# Minibinder design against a DUF5655 protein

The target is a DUF5655 domain-containing protein from Desulfobacca acetoxidans, or possibly one domain of it.

Target sequence: MELSRDLRARTTRKIDEIKQVWPNLNSLLTSLDKSLTCFQISQVADGHKAIFRFQNDYGLEIFKYFDSDFFEIVVIRFPGEGIDTYEFATDTGVSRFNLGCTEEDIFQICSQVSRLNQA

Its site spans strands and loops. The strands present Val44, Phe63, Tyr65 and Val74 beside the charged Lys49, Glu61 and Glu72. The loops supply Ala45, Asp46, Asp67 and Ser68, and a largely hydrophobic patch of Phe88, Thr90, Arg96, Phe97 and Leu99. The 92-residue binder meets this surface with helices 1 and 4.

Starting binder: MRKKLRFQYQKIMRKANNGEKVTRKDFDEFLDTAEKIINLVKDKDLKKKAEDKYDDLEDAVNAADFDNISIATLFKLLVLMHYLRDNILSVL

The predicted pose of the binder on its target:
């Protein structure tokens, strides 16, 4: 019970961090908060990179250049715990590399990936 | 050069996603741009990590038969290109 409450508090704080960086994702992130076990966002040289992990141990690598309106999305899987080690997903029926994505495309891909059978 | 690498990466991914033929020249141009960026990296450990990913992609490109490329081989090339691009994004 205490670990569950602490996990939810950390999840809420990290969602607020993503909302600050990508404010147009607010409604998506609200709808996803129970599907995600972990997520992270960080700044890299030319943009921001986020990693989403779903309860089925699939996830997304999401990247946007600072000077672009569009996202790049890679479907990934997590063979272990946490968010630090992942590999490219195969044989999912979901497009593995996705360019020129809008916020709605993130929503659609998240919906597809979160419904995949356990990795 | 970083914007050039970005456009080269996006071109290759777009061609692959659209079923267009991806050529050895496409990857050779990406590798050439990546090499120029890596040569400017001053941190020896970060430079070495990027060079290792460069070598992995270069080896796969040299081994591939671009006249008759399998889906599995193309996917391997795209994954290796992505890793190299990500290493370059991590070194500024």
């Amino acid at each position: 019970m205490e670990l569950s409450r602490d996990l939810r508090a950390r999840t809420t704080r990290k969602i607020d961090e993503i909302k600050q960086v990508w404010p147009n994702l607010n409604s998506l992130l609200t709808s996803l908060d129970k599907s995600l076990t972990c997520f992270q966002i960080s700044q890299v040289a030319d943009g921001h990179k986020a990693i989403f992990r779903f309860q089925n141990d699939y996830g997304l690598e999401i990247f946007k250049y600072f000077d672009s309106d569009f996202f790049e999305i890679v479907v990934i899987r997590f063979p272990g715990e946490g968010i630090d080690t992942y590999e490219f997903a195969t044989d999912t029926g979901v497009s593995r590399f996705n360019l020129g994505c809008t916020e709605e495309d993130i929503f659609q891909i998240c919906s597809q990936v979160s419904r995949l059978n356990q990795a | 050069m970083r914007k050039k690498l970005r456009f080269q990466y996006q071109k290759i991914m777009r061609k692959a996603n659209n079923g267009e033929k991806v050529t050895r020249k496409d990857f050779d141009e990406f590798l050439d741009t990546a090499e120029k960026i890596i040569n400017l990296v001053k941190d020896k450990d970060l430079k070495k990590k990027a060079e290792d990913k460069y070598d992995d992609l270069e080896d796969a490109v040299n081994a591939a038969d671009f006249d008759n490329i399998s889906i599995a081989t193309l996917f391997k090339l795209l994954v290796l290109m992505h890793y190299l691009r990500d290493n370059i994004l991590s070194v500024l």

Nothing here was measured: all structures and effects on binding are computed. Each trial mutates the parent, the best design so far, and is compared with it.

## Helix 1 and the end of helix 4

Trial 1 is p.Phe7Leu, at a helix 1 position with no stable target contact. Predicted affinity is essentially unchanged, and the parent stays. Leucine makes no contact either, probably explaining the indifference.

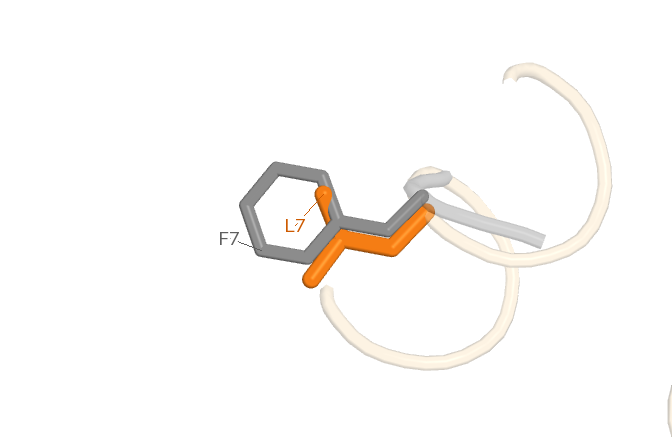
p.Phe7Leu, with no target residue close enough to draw; close-ups show old side chains gray, new ones orange and target residues blue. These views use one predicted model apiece and draw its polar contacts as dashes; the description keeps to bonds found in a majority of the models.

Trial 2, p.Ser90Pro, replaces a serine near the end of helix 4 that has no lasting contact. It brings a predicted gain and becomes the parent. Proline rests against target Ala45, and the helix's contacts rearrange. Binder Ile71 gains target Arg96, Leu74 gains Phe97 and Leu78 gains Val74, while Phe75, His82 and Tyr83 lose some packing. Binder Leu89 leaves the target's Val44 region, and Arg85 switches from target Tyr65 and Glu72 to Glu61 and Phe63. Proline's constrained backbone may help seat the helix.

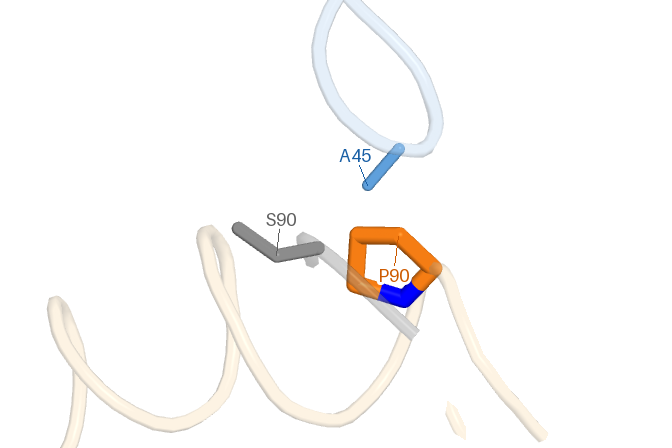
p.Ser90Pro beside target Ala45.

In trial 3, p.Asn87Tyr/p.Leu89Phe changes two helix 4 residues that lack steady contacts in this parent. Predicted affinity is far lower. The variant has no reliable placement, so contacts cannot explain the result, though the added aromatic bulk may be hard to accommodate.

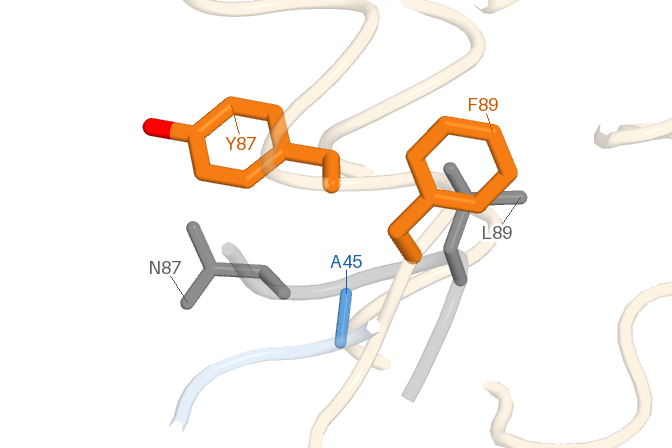
p.Asn87Tyr/p.Leu89Phe laid onto the parent's pose, with target Ala45.

## The charged contacts and the aromatic patch

Trial 4 tests p.Arg6Glu/p.Arg85Trp. Binder Arg6 lies against target Tyr65 and forms a salt bridge with Asp67; binder Arg85 pairs with Glu61 and leans on Phe63. A large predicted loss follows. The binder docks differently, with neither new residue holding a contact. Each arginine offers both positive charge for an acid and a long chain for an aromatic ring, a combination neither replacement supplies.

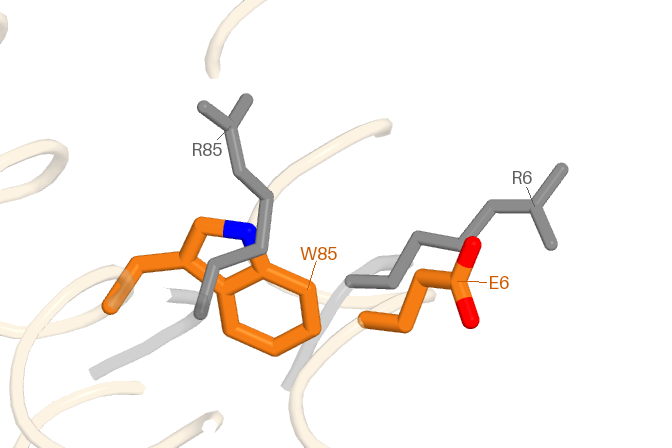
p.Arg6Glu/p.Arg85Trp with the old binder laid onto the new pose and no target residue near enough to draw.

Trial 5, p.Arg6Ile/p.Asp86Tyr, changes the same Arg6 along with binder Asp86, which touches target Val44 and forms a salt bridge with Lys49, close to the like-charged Glu61. Predicted affinity falls sharply. Ile6 contacts target Asp46 and Tyr65, and Tyr86 contacts Val44 and Lys49, but both salt bridges are gone. As the binder shifts, its Tyr9 gains target Tyr65 and Glu72, while Gln10 loses Glu72 and Met13 and Asn17 lose Phe97. The new packing apparently cannot replace what is lost.

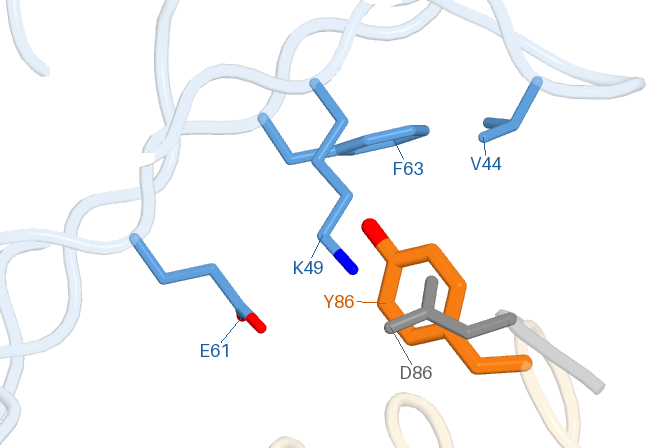
p.Asp86Tyr among target Val44, Lys49, Glu61 and Phe63.

Trial 6 is p.Met13Phe/p.His82Ser. Binder Met13 covers target Phe97 and Leu99, while His82 hydrogen-bonds to Glu61 and sits against Phe88. The predicted loss is large. Phe13 keeps only Phe97, and Ser82 merely grazes Glu61. Binder Val79 also loses Phe88, and Arg85 returns to Tyr65 and Glu72. Serine is probably too short for histidine's dual role, although the rigid ring at 13 could also contribute.

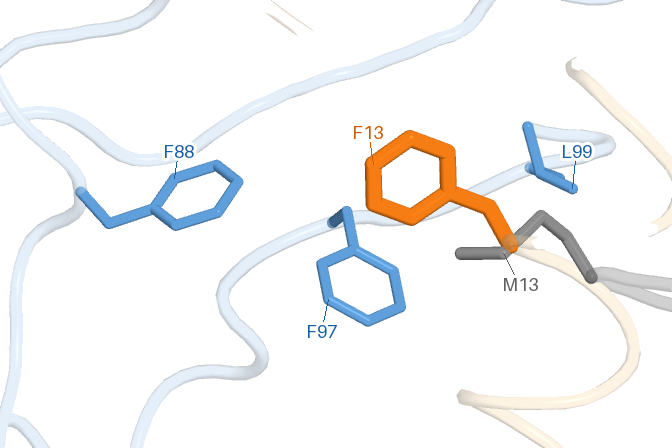
p.Met13Phe with target Phe88, Phe97 and Leu99.

## The rim of the interface

Trial 7, p.Arg14Asn/p.Leu89Phe, alters binder Arg14, which only brushes target Leu99, and the disengaged Leu89. Predicted affinity is higher, and both mutations carry forward. Asn14 still brushes Leu99, Phe89 skims target Ala45 and Asp46, and binder Asp86 loses Val44. These faint changes do not explain the gain or credit either mutation. Phe89 is tolerated here, which casts suspicion on Tyr87, or the pairing, in trial 3.

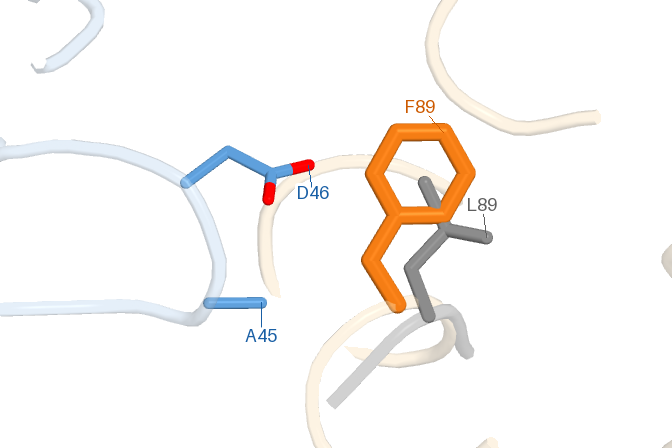
p.Leu89Phe beside target Ala45 and Asp46.

Trial 8 combines p.Asp56Asn/p.Phe75Leu. Binder Asp56, in helix 3, has no steady contact, while Phe75 rests on target Phe88 and Thr90. A predicted gain makes this the new parent. Leu75 keeps Phe88, binder Ile71 picks up Thr90, and Asn56 remains unengaged. The smaller leucine may let the helix settle closer, but removing the charge at 56 could matter too.

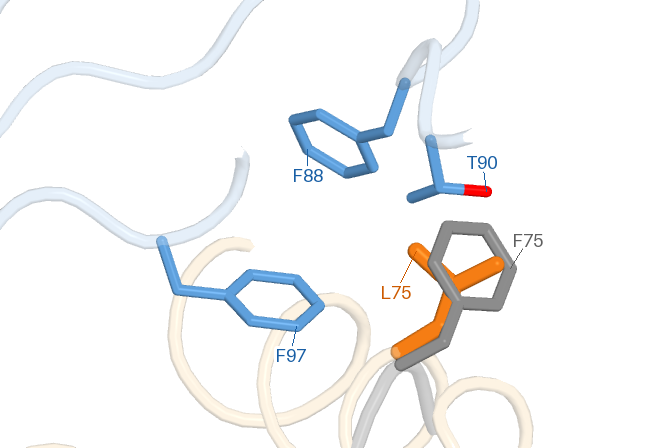
p.Phe75Leu with target Phe88, Thr90 and Phe97.

## Along helices 1 and 4

Trial 9, p.Arg6Trp/p.Arg85Leu, replaces the arginines paired with target Asp67 and Glu61. Predicted affinity is much lower. The binder adopts another pose in which neither replacement engages. As in trial 4, losing both positive charges is a plausible cause, and hydrophobic bulk does not compensate.

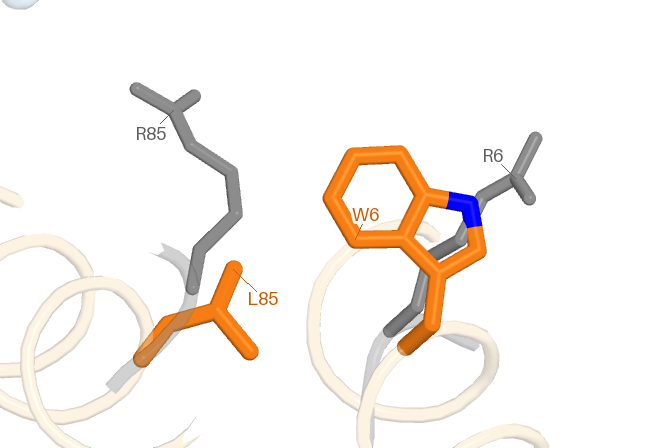
p.Arg6Trp/p.Arg85Leu with the old binder laid onto the new pose and no target residue within drawing range.

In trial 10, p.Tyr9His/p.Pro90Lys changes binder Tyr9, in faint contact with target Glu72, and Pro90, on Ala45. The result is a large predicted loss. The pose changes and neither new residue holds a contact. Giving up proline may undo the seating of helix 4, though His9 cannot be excluded.

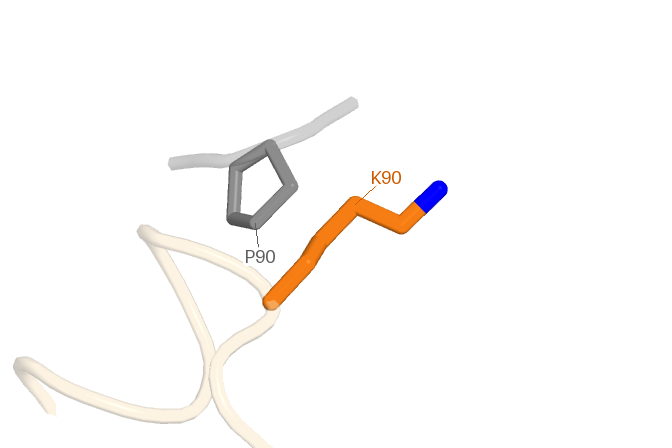
p.Pro90Lys with the old binder laid onto the new pose and no target residue close enough to show.

Trial 11 is p.Arg2Leu, at the binder arginine that forms a salt bridge with target Asp46. Predicted affinity is lower. Leucine finds no partner, and binder Ile71 loses target Thr90. This single mutation suggests that the charge pair contributes despite its peripheral position.

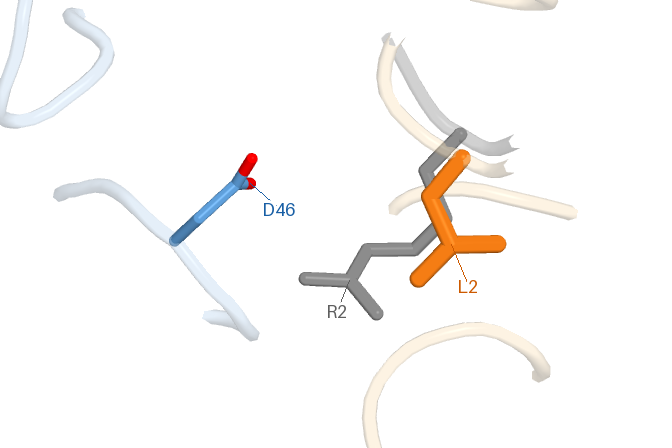
p.Arg2Leu near target Asp46.

Trial 12, p.Leu74Ser/p.Leu75Glu, replaces the binder leucines lying on target Phe97 and Phe88, respectively. It gives a predicted loss. Ser74 still touches Phe97, while Glu75 trades Phe88 for a hydrogen bond to Thr90, and binder Ile71 loses Phe97. Polar side chains probably cover this aromatic patch less well.

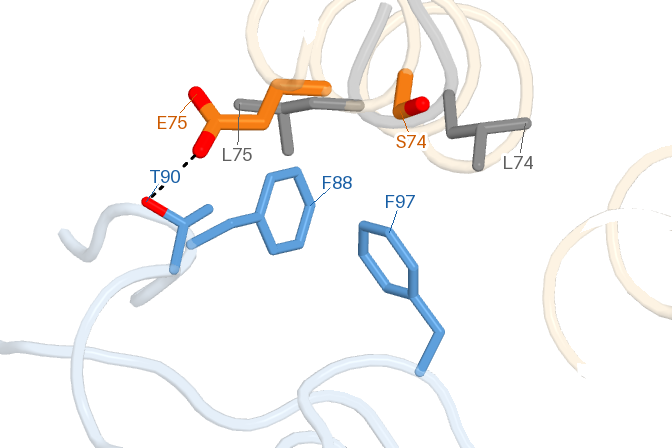
p.Leu74Ser/p.Leu75Glu with target Phe88, Thr90 and Phe97.

Trial 13 tests p.Asp86Tyr alone, at the aspartate paired with target Lys49 and close to Glu61. Predicted affinity drops steeply. No dependable pose emerges, so the cause is uncertain: lost charge, added bulk or both. The Lys49 pairing appears worth keeping despite the neighboring acid, and this mutation may explain much of trial 5.

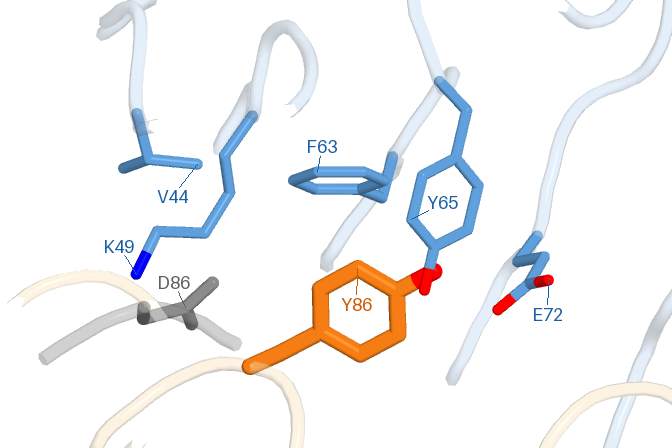
p.Asp86Tyr laid onto the parent's pose, with target Val44, Lys49, Phe63, Tyr65 and Glu72.

Trial 14 is p.Gln10Thr/p.Pro90Leu. Binder Gln10 hydrogen-bonds to target Glu72 and lies against Leu99; Pro90 touches Ala45. Predicted affinity is far lower. Thr10 only grazes Leu99, whereas Leu90 packs against target Val44, Lys49 and Phe63 and makes a backbone hydrogen bond with Ala45. The binder shifts, gaining some helix 4 contacts but pulling Ile71 off target Thr90, Arg96 and Phe97. Leucine's richer local packing may cost the fit farther along the helix, and threonine is probably too short to reach Glu72.

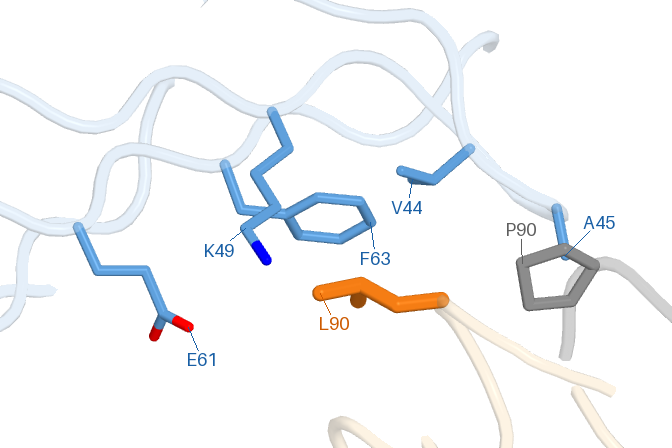
p.Pro90Leu with the old binder laid onto the new pose, among target Val44, Ala45, Lys49, Glu61 and Phe63.

## The acidic loops and the Phe88 patch

Trial 15, p.Lys3Leu/p.Arg6His, changes binder Lys3, which skims target Asp67, and Arg6, which engages Asp67 and Tyr65. The predicted loss is severe. The variant cannot be placed with confidence. Histidine is shorter than arginine and mostly neutral, so the pair probably leaves Asp67 without a positive partner.

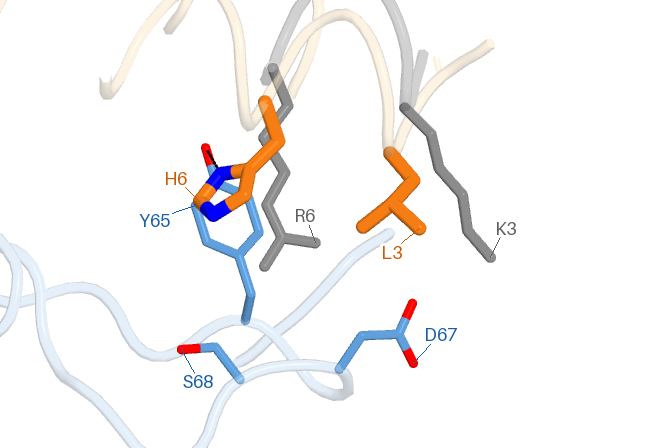
p.Lys3Leu/p.Arg6His with target Tyr65, Asp67 and Ser68.

Trial 16 pairs p.Arg6Glu/p.Leu74Ser, changing the binder's contacts with target Tyr65 and Asp67 and with Phe97. Predicted affinity is again much lower. In a different pose, Glu6 has no stable contact while Ser74 still touches Phe97. Ser74 accompanied a milder predicted loss in trial 12, so placing an acid opposite Asp67 is the likelier main cause.

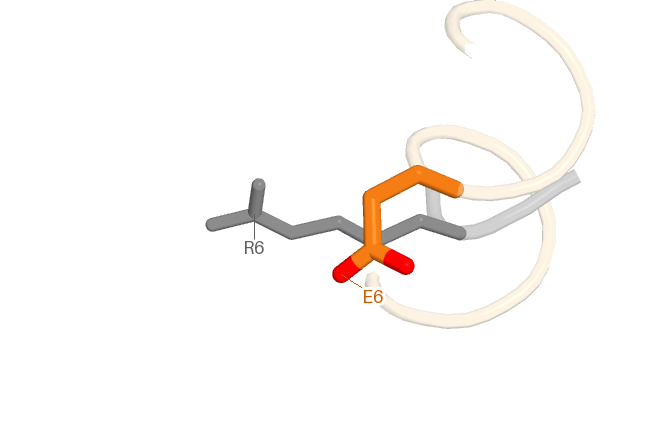
p.Arg6Glu with the old binder laid onto the new pose and no target residue near enough to show.

Trial 17, p.Lys3Asp, reverses the charge of the binder lysine that lightly touches target Asp67. Predicted affinity goes down. Asp3 makes no steady contact. Charges act at a distance, so repulsion from Asp67 could matter even without close packing.

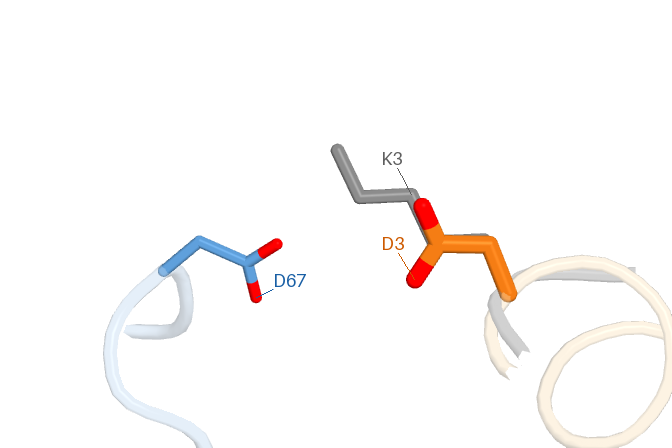
p.Lys3Asp near target Asp67.

Trial 18 is p.Arg2Leu/p.Leu75Asp, at the binder residues paired with target Asp46 and resting on Phe88. It produces a large predicted loss. Leu2 is unengaged, Asp75 exchanges Phe88 for a salt bridge with target Arg96, and binder Ile71 loses Thr90. The predicted loss exceeds that of p.Arg2Leu alone, suggesting that the new salt bridge does not repay the lost hydrophobic contact.

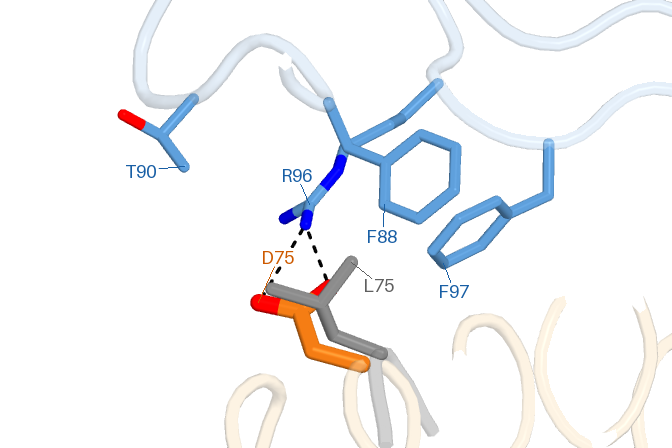
p.Leu75Asp with target Phe88, Thr90, Arg96 and Phe97.

## The assembled interface

The best design comes from trial 8 and carries p.Arg14Asn/p.Asp56Asn/p.Phe75Leu/p.Leu89Phe/p.Ser90Pro. Its predicted affinity is far higher than the starting binder's, and its interface is modelled with confidence.

Final binder: MRKKLRFQYQKIMNKANNGEKVTRKDFDEFLDTAEKIINLVKDKDLKKKAEDKYDNLEDAVNAADFDNISIATLLKLLVLMHYLRDNIFPVL

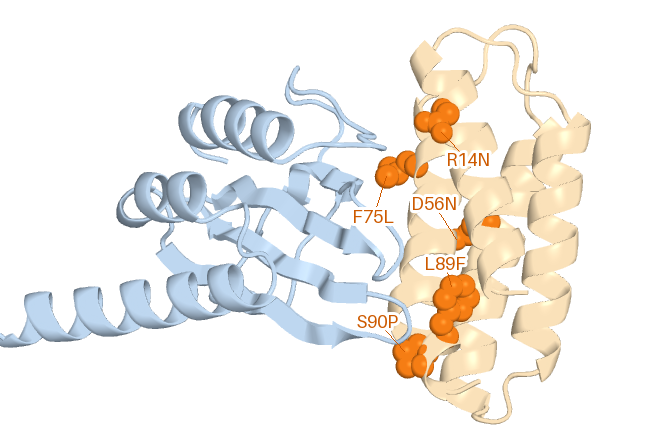
The final complex, with the target pale blue, the binder pale orange and side chains that differ from the start as orange spheres.

The predictions favor a hydrophobic cover for the target's Phe88 and Phe97 patch, supplied by binder Met13, Ile71, Leu74, Leu75, Leu78 and Val79. Around it they favor complementary charges: binder Arg2 for target Asp46, Lys3 near Asp67, Arg6 for Asp67 and Tyr65, Arg85 for Glu61 and Phe63, and Asp86 for Lys49. The best model also uses polar side chains with enough reach, binder Gln10 for target Glu72, His82 for Glu61 and Asn17 for the Phe97 backbone, and sets Pro90 against Ala45.

The predictions argue against acids at binder positions 3, 6 and 75, leucine at 2 and tyrosine at 86. Every variant replacing Arg6, Arg85 or Pro90 shows a large predicted loss, although each also carries another mutation. A new local contact is a poor guide when it displaces a charge pair or pulls helix 4 off the aromatic patch.